# Design review: a minibinder for a Streptomyces GntR family protein

The target is a regulatory GntR family protein from an unclassified Streptomyces, possibly just one domain of it. Its binding site spans two regions, one around D13 to H19 and an arginine-rich one that includes R119, R130, R133 and R137, bordered by the L147 to A153 loop.

Target sequence: MTRGGVRPVSATDLSNTGHVLLTRIARGDHFFGSALPLPADLAAELRVPEICVRSALDRLHDLGVLDRDAGHRLVVASRERWKVRHAEPGPGAVAAARQLRGEIRDGVHRVGHPLPPGRDLVRLLGLSPRDVRRALRDLAAEGLLALPVKGNAIVISSHPTPVPPAELLNPGMDGASC

Starting binder, 74 residues: FYLSFLEGYENGTPEERDEAYSDLIQEAAEYGENMLAQMVPYMTPEQREQFIAAAEKLPDPELRERYLAILRAA

All structures and binding outcomes here are computed, not measured. Each variant is built on and compared with the baseline, the best design so far. Substitutions are always in the binder, and their contact partners belong to the target.

## 1. G12L

Loop residue G12 has no steady target contact. Swap in G12L and the binder ends up a weaker one in the prediction. Leucine reaches target R119, but binder Y2, E27 and N34 each lose a contact. The loop may need glycine's flexibility.

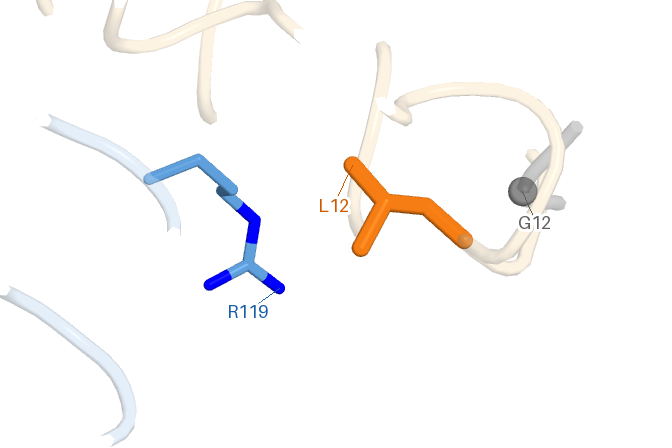
G12L beside target R119, with the old side chain gray, the new one orange and target residues blue, as in all close-ups. Only one of the repeated predictions is pictured each time, with dashes for its possible hydrogen bonds; the text counts only contacts that most of the models share.

## 2. L24A+Y31N+E62S

In helix 2, L24 rests against target R133, while Y31 touches H19 and hydrogen-bonds to R137. E62, in helix 5, forms a salt bridge with R7. Computed for L24A+Y31N+E62S: weaker binding. No reliable pose emerges. All three side chains shrink, plausibly removing support, but their effects cannot be separated.

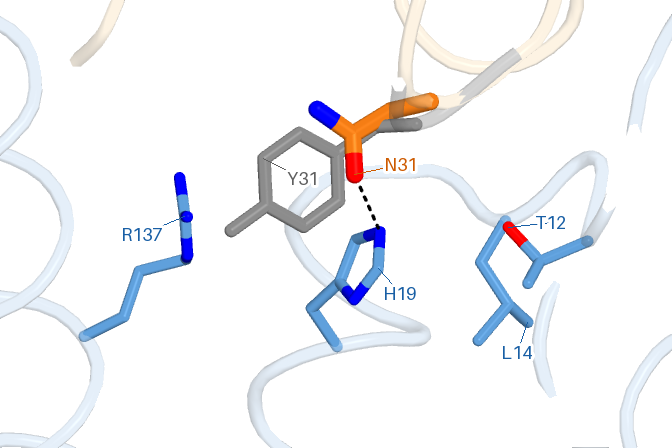
Y31N with target T12, L14, H19 and R137.

## 3. Y9F+E62R+R66Y

Loop residue Y9 leans on target R119. In helix 5, E62 pairs with R7, and R66 sits near that same positive charge. All told, the Y9F+E62R+R66Y variant is predicted to bind more weakly. F9 still touches R119, but R62 and Y66 make no steady contact, and binder S4 and N34 each lose a backbone hydrogen bond. The lost salt bridge may contribute.

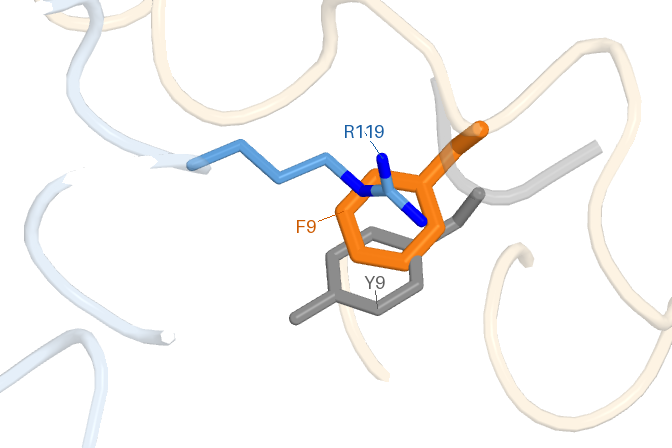
Y9F with target R119.

## 4. Y2W+G8Q+Y31Q

Y2 in helix 1 and Y31 in helix 2 both hydrogen-bond to target R137, and the loop backbone at G8 bonds to R119. Swap in Y2W+G8Q+Y31Q and predicted binding becomes far weaker. The binder's placement is uncertain. Tryptophan's bulk, the lost glycine or the missing tyrosine hydroxyls could each matter.

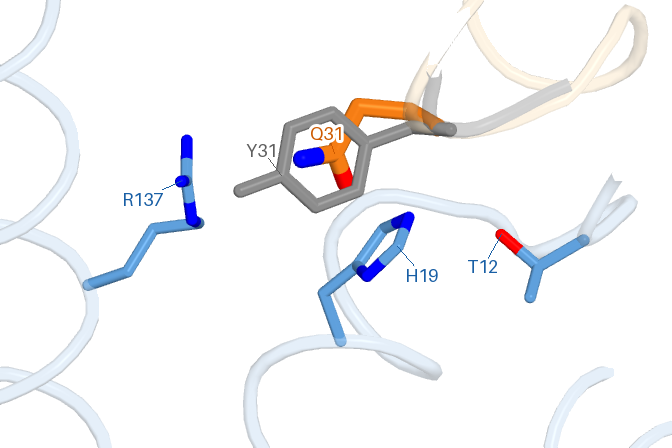
Y31Q overlaid on the baseline pose, with target T12, H19 and R137.

## 5. F5Y+D23E+E62K

F5, in helix 1, nestles among target G118, V122, V132, R133 and L136. D23, in helix 2, forms salt bridges with R130 and R133, and E62 pairs with R7. Computed for F5Y+D23E+E62K: far weaker binding, without a dependable pose. A hydroxyl in a greasy pocket, a longer acid and a reversed charge are all possible causes.

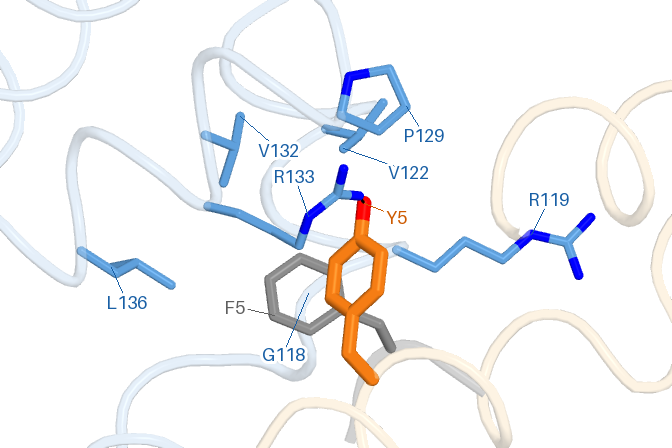
F5Y with target G118, R119, V122, P129, V132, R133 and L136.

## 6. Q38E+Y42F

In helix 3, Q38 touches target S15, and Y42 lies against V149 and K150. All told, the Q38E+Y42F variant is modelled to bind more strongly and becomes the baseline.

E38 hydrogen-bonds to S15, T17 and the backbone of N16 and T17, while F42 adds contact with P49. A carboxylate suits the hydroxyls and backbone NH groups at the start of a target helix, and phenylalanine suits proline and valine. Either or both may explain the gain.

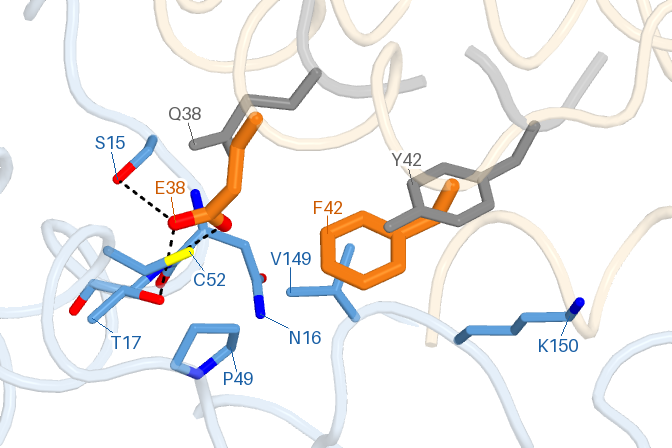
Q38E+Y42F with target S15, N16, T17, P49, C52, V149 and K150.

## 7. Q26E+Y31H+Y67F

In helix 2, Q26 grazes target R130, while Y31 touches H19, hydrogen-bonds to R137 and makes backbone bonds with D13 and L14. Y67, in helix 5, has no steady contact. Swap in Q26E+Y31H+Y67F and the binder ends up stronger in the model, so all three carry forward.

H31 keeps the backbone bonds and trades its R137 bond for one to H19. E26 still only brushes R130, though its charge may suit the arginines, and F67 makes no steady contact. Credit belongs to the set.

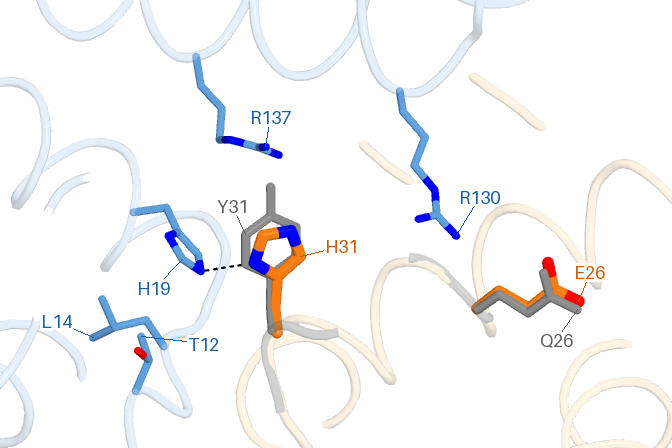
Y31H and Q26E with target T12, L14, H19, R130 and R137.

## 8. F5Y

F5 occupies the pocket lined by target V122, V132 and L136. Computed for F5Y alone: weaker binding. Y5 touches only G118 and R119, and new hydrogen bonds from binder S4 to G151 and N152 do not compensate. The nonpolar pocket probably has no good place for a hydroxyl.

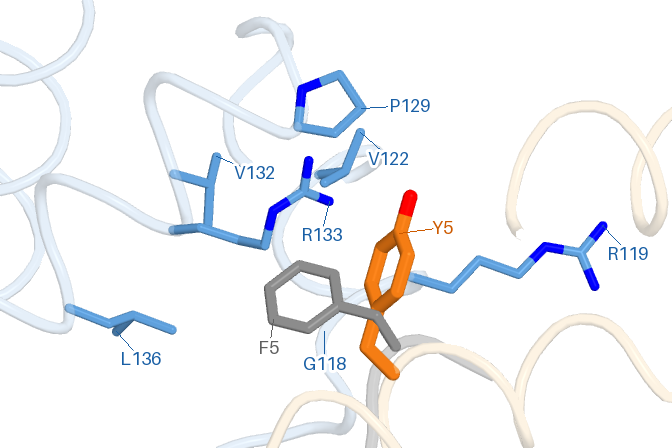
F5Y with target G118, R119, V122, P129, V132, R133 and L136.

## 9. Y2Q

Y2, in helix 1, packs against target N16 and R133 and hydrogen-bonds to R137. All told, the Y2Q variant is predicted to bind more strongly and is the new baseline. Q2 only skims N16, R133 and V149, while binder S4 gains contact with P117. The contacts do not clearly explain the gain, though a slimmer side chain may let helix 1 settle better.

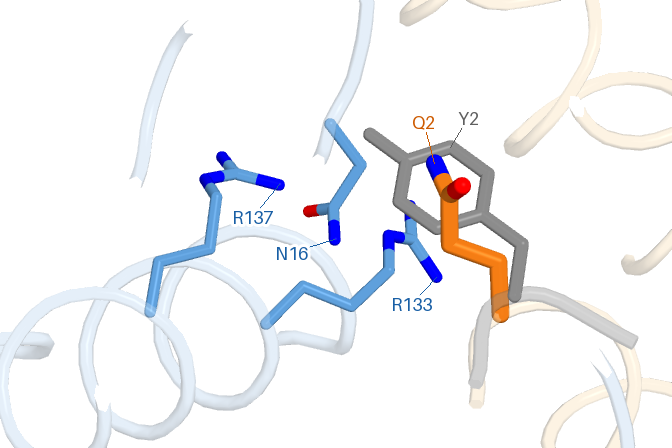
Y2Q with target N16, R133 and R137.

## 10. F1V+Y9F+E38K

N-terminal F1 contacts target N16, R133, L136, R137 and L147. Y9 touches R119, and E38 bonds to the S15 to T17 stretch. Swap in F1V+Y9F+E38K and expected binding falls steeply, with no trustworthy pose. Valine fills less space than phenylalanine, and lysine cannot accept glutamate's hydrogen bonds. Both are suspects, though neither is tested alone.

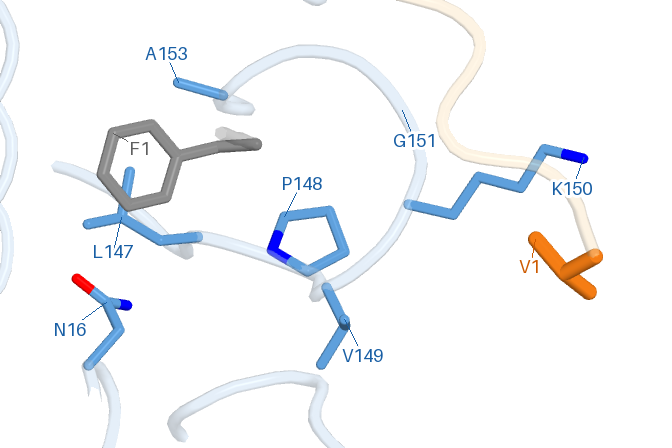
F1V overlaid on the baseline pose, with target N16, L147 to G151 and A153.

## 11. L63I

L63, in helix 5, has no steady target contact. Computed for L63I: essentially unaltered binding, so the baseline stays. I63 touches target V9, while binder E38 loses its bond to the N16 backbone. A conservative change at this peripheral position seems to matter little.

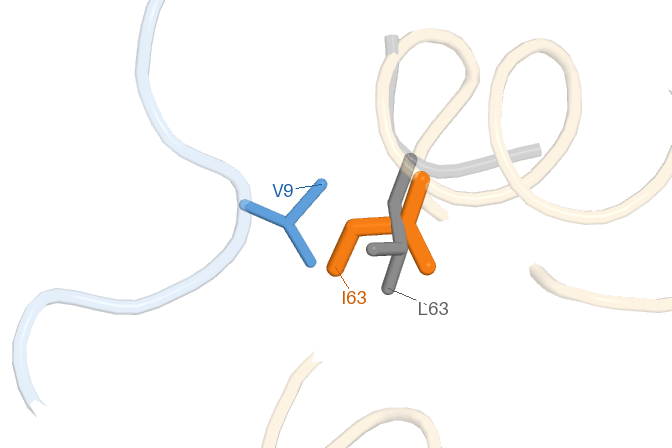
L63I with target V9.

## 12. F5H+M35E

F5 sits in its nonpolar pocket, which includes target P129, and M35, in helix 3, rests on S15. All told, the F5H+M35E variant is predicted to bind far more weakly. Its pose is unresolved. Both substitutions replace hydrophobic side chains with polar ones, probably making burial costly, but the blame cannot be divided.

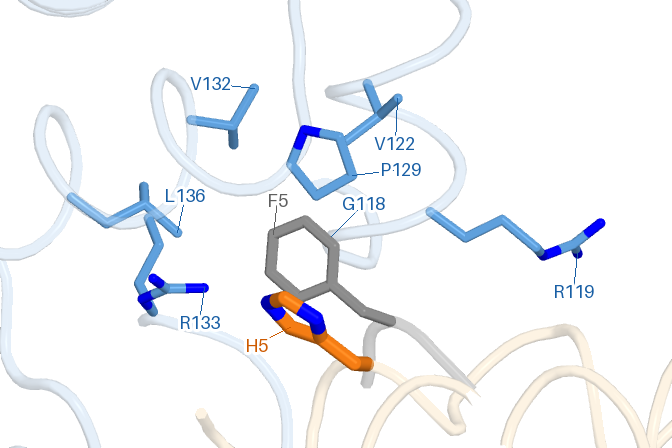
F5H with target G118, R119, V122, P129, V132, R133 and L136.

## 13. Q2Y+D23A+H31S

Q2 lightly touches target N16, R133 and V149, D23 pairs with R130 and R133, and H31 packs against and bonds to H19. Swap in Q2Y+D23A+H31S and the binder ends up far weaker by prediction.

Y2 regains its old contacts, A23 loses the salt bridges, and S31 bonds to H19 without packing against it. Undoing Y2Q probably costs something, and the missing charge and ring may add to it.

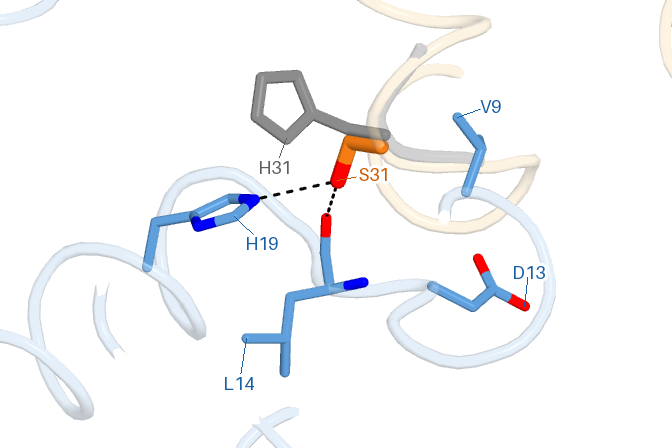
H31S with target V9, D13, L14 and H19.

## 14. Y9E+P61E

Y9 leans on target R119, while P61, in helix 5, has no steady contact. Computed for Y9E+P61E: about the same binding, and neither is kept. The glutamates find no steady partners, and binder G8 loses its bond to R119. These R119 contacts appear dispensable, unless the added negative charge offsets their loss.

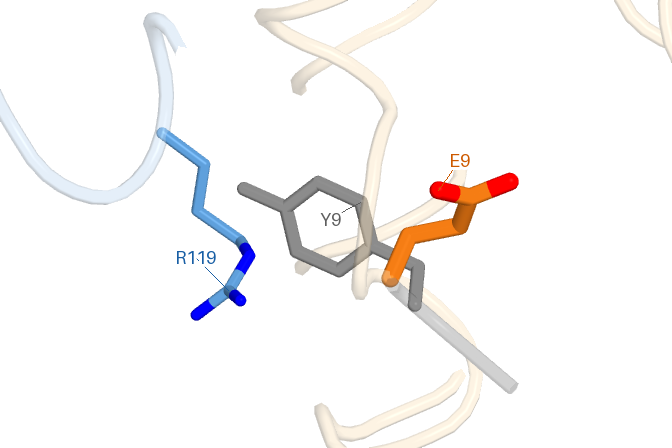
Y9E with target R119.

## 15. M35I

M35, in helix 3, rests on target S15. All told, the M35I variant binds far more weakly in the model. I35 still touches S15, and only binder N34's packing on D13 disappears, too little to explain the drop. Isoleucine's branching near the backbone may fit poorly where flexible methionine can adapt.

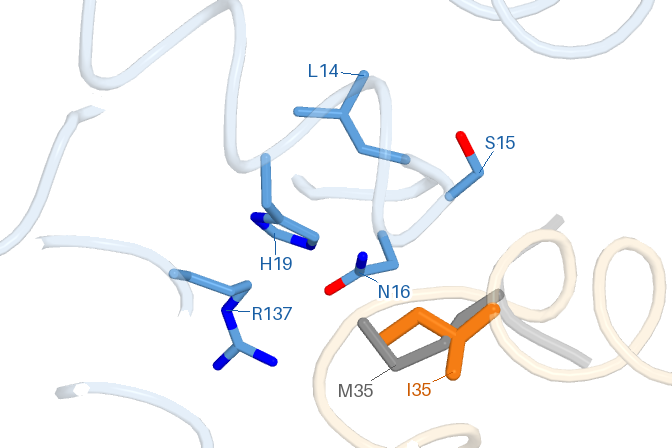
M35I with target L14, S15, N16, H19 and R137.

## 16. E27Y

E27, in helix 2, touches target R130 and forms salt bridges with R133 and R137. Swap in E27Y and predicted binding becomes far weaker, with no well-defined pose. A bulky neutral ring probably cannot replace a carboxylate among these arginines.

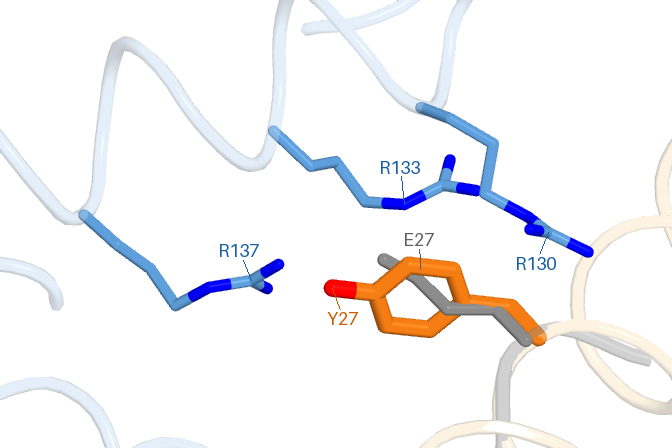
E27Y overlaid on the baseline pose, with target R130, R133 and R137.

## What the predictions favor

The best design is variant 9, which carries Y2Q+Q26E+Y31H+Q38E+Y42F+Y67F. It has a confidently modelled interface and is predicted to bind far better than the start.

Final sequence: FQLSFLEGYENGTPEERDEAYSDLIEEAAEHGENMLAEMVPFMTPEQREQFIAAAEKLPDPELRERFLAILRAA

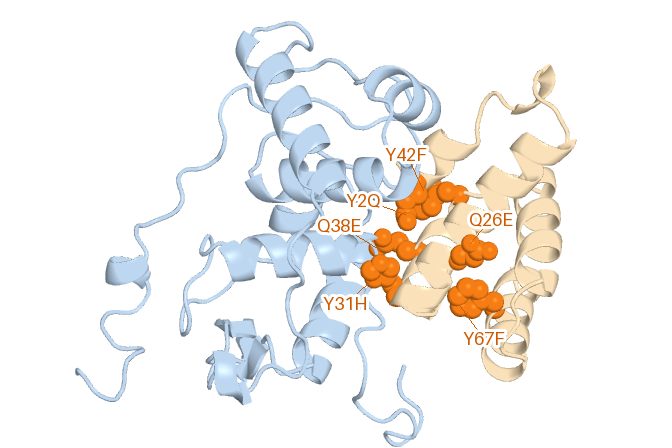
The final complex, with the target pale blue, the binder pale orange and side chains that differ from the start as orange spheres.

At the binder's N-terminus, the predictions favor phenylalanine at position 5 in the target's V122, V132 and L136 pocket, and glutamine over tyrosine at position 2. F1 also packs extensively, though it is never changed alone. Along helix 2, acidic D23, E27 and E30 meet target R130, R133 and R137, with the clearest evidence for E27.

Toward the target's other region, the favored binder has H31 against H19, M35 on S15, E38 bonding to S15 through T17, and F42 against P49 and V149. Support for H31, E38 and F42 comes from combined substitutions. Positions 9, 61 and 63 look more tolerant.

The predictions argue against polar rings at binder position 5, leucine at 12, isoleucine at 35 and tyrosine at 27, and more tentatively against removing or reversing the charges at 23 and 38.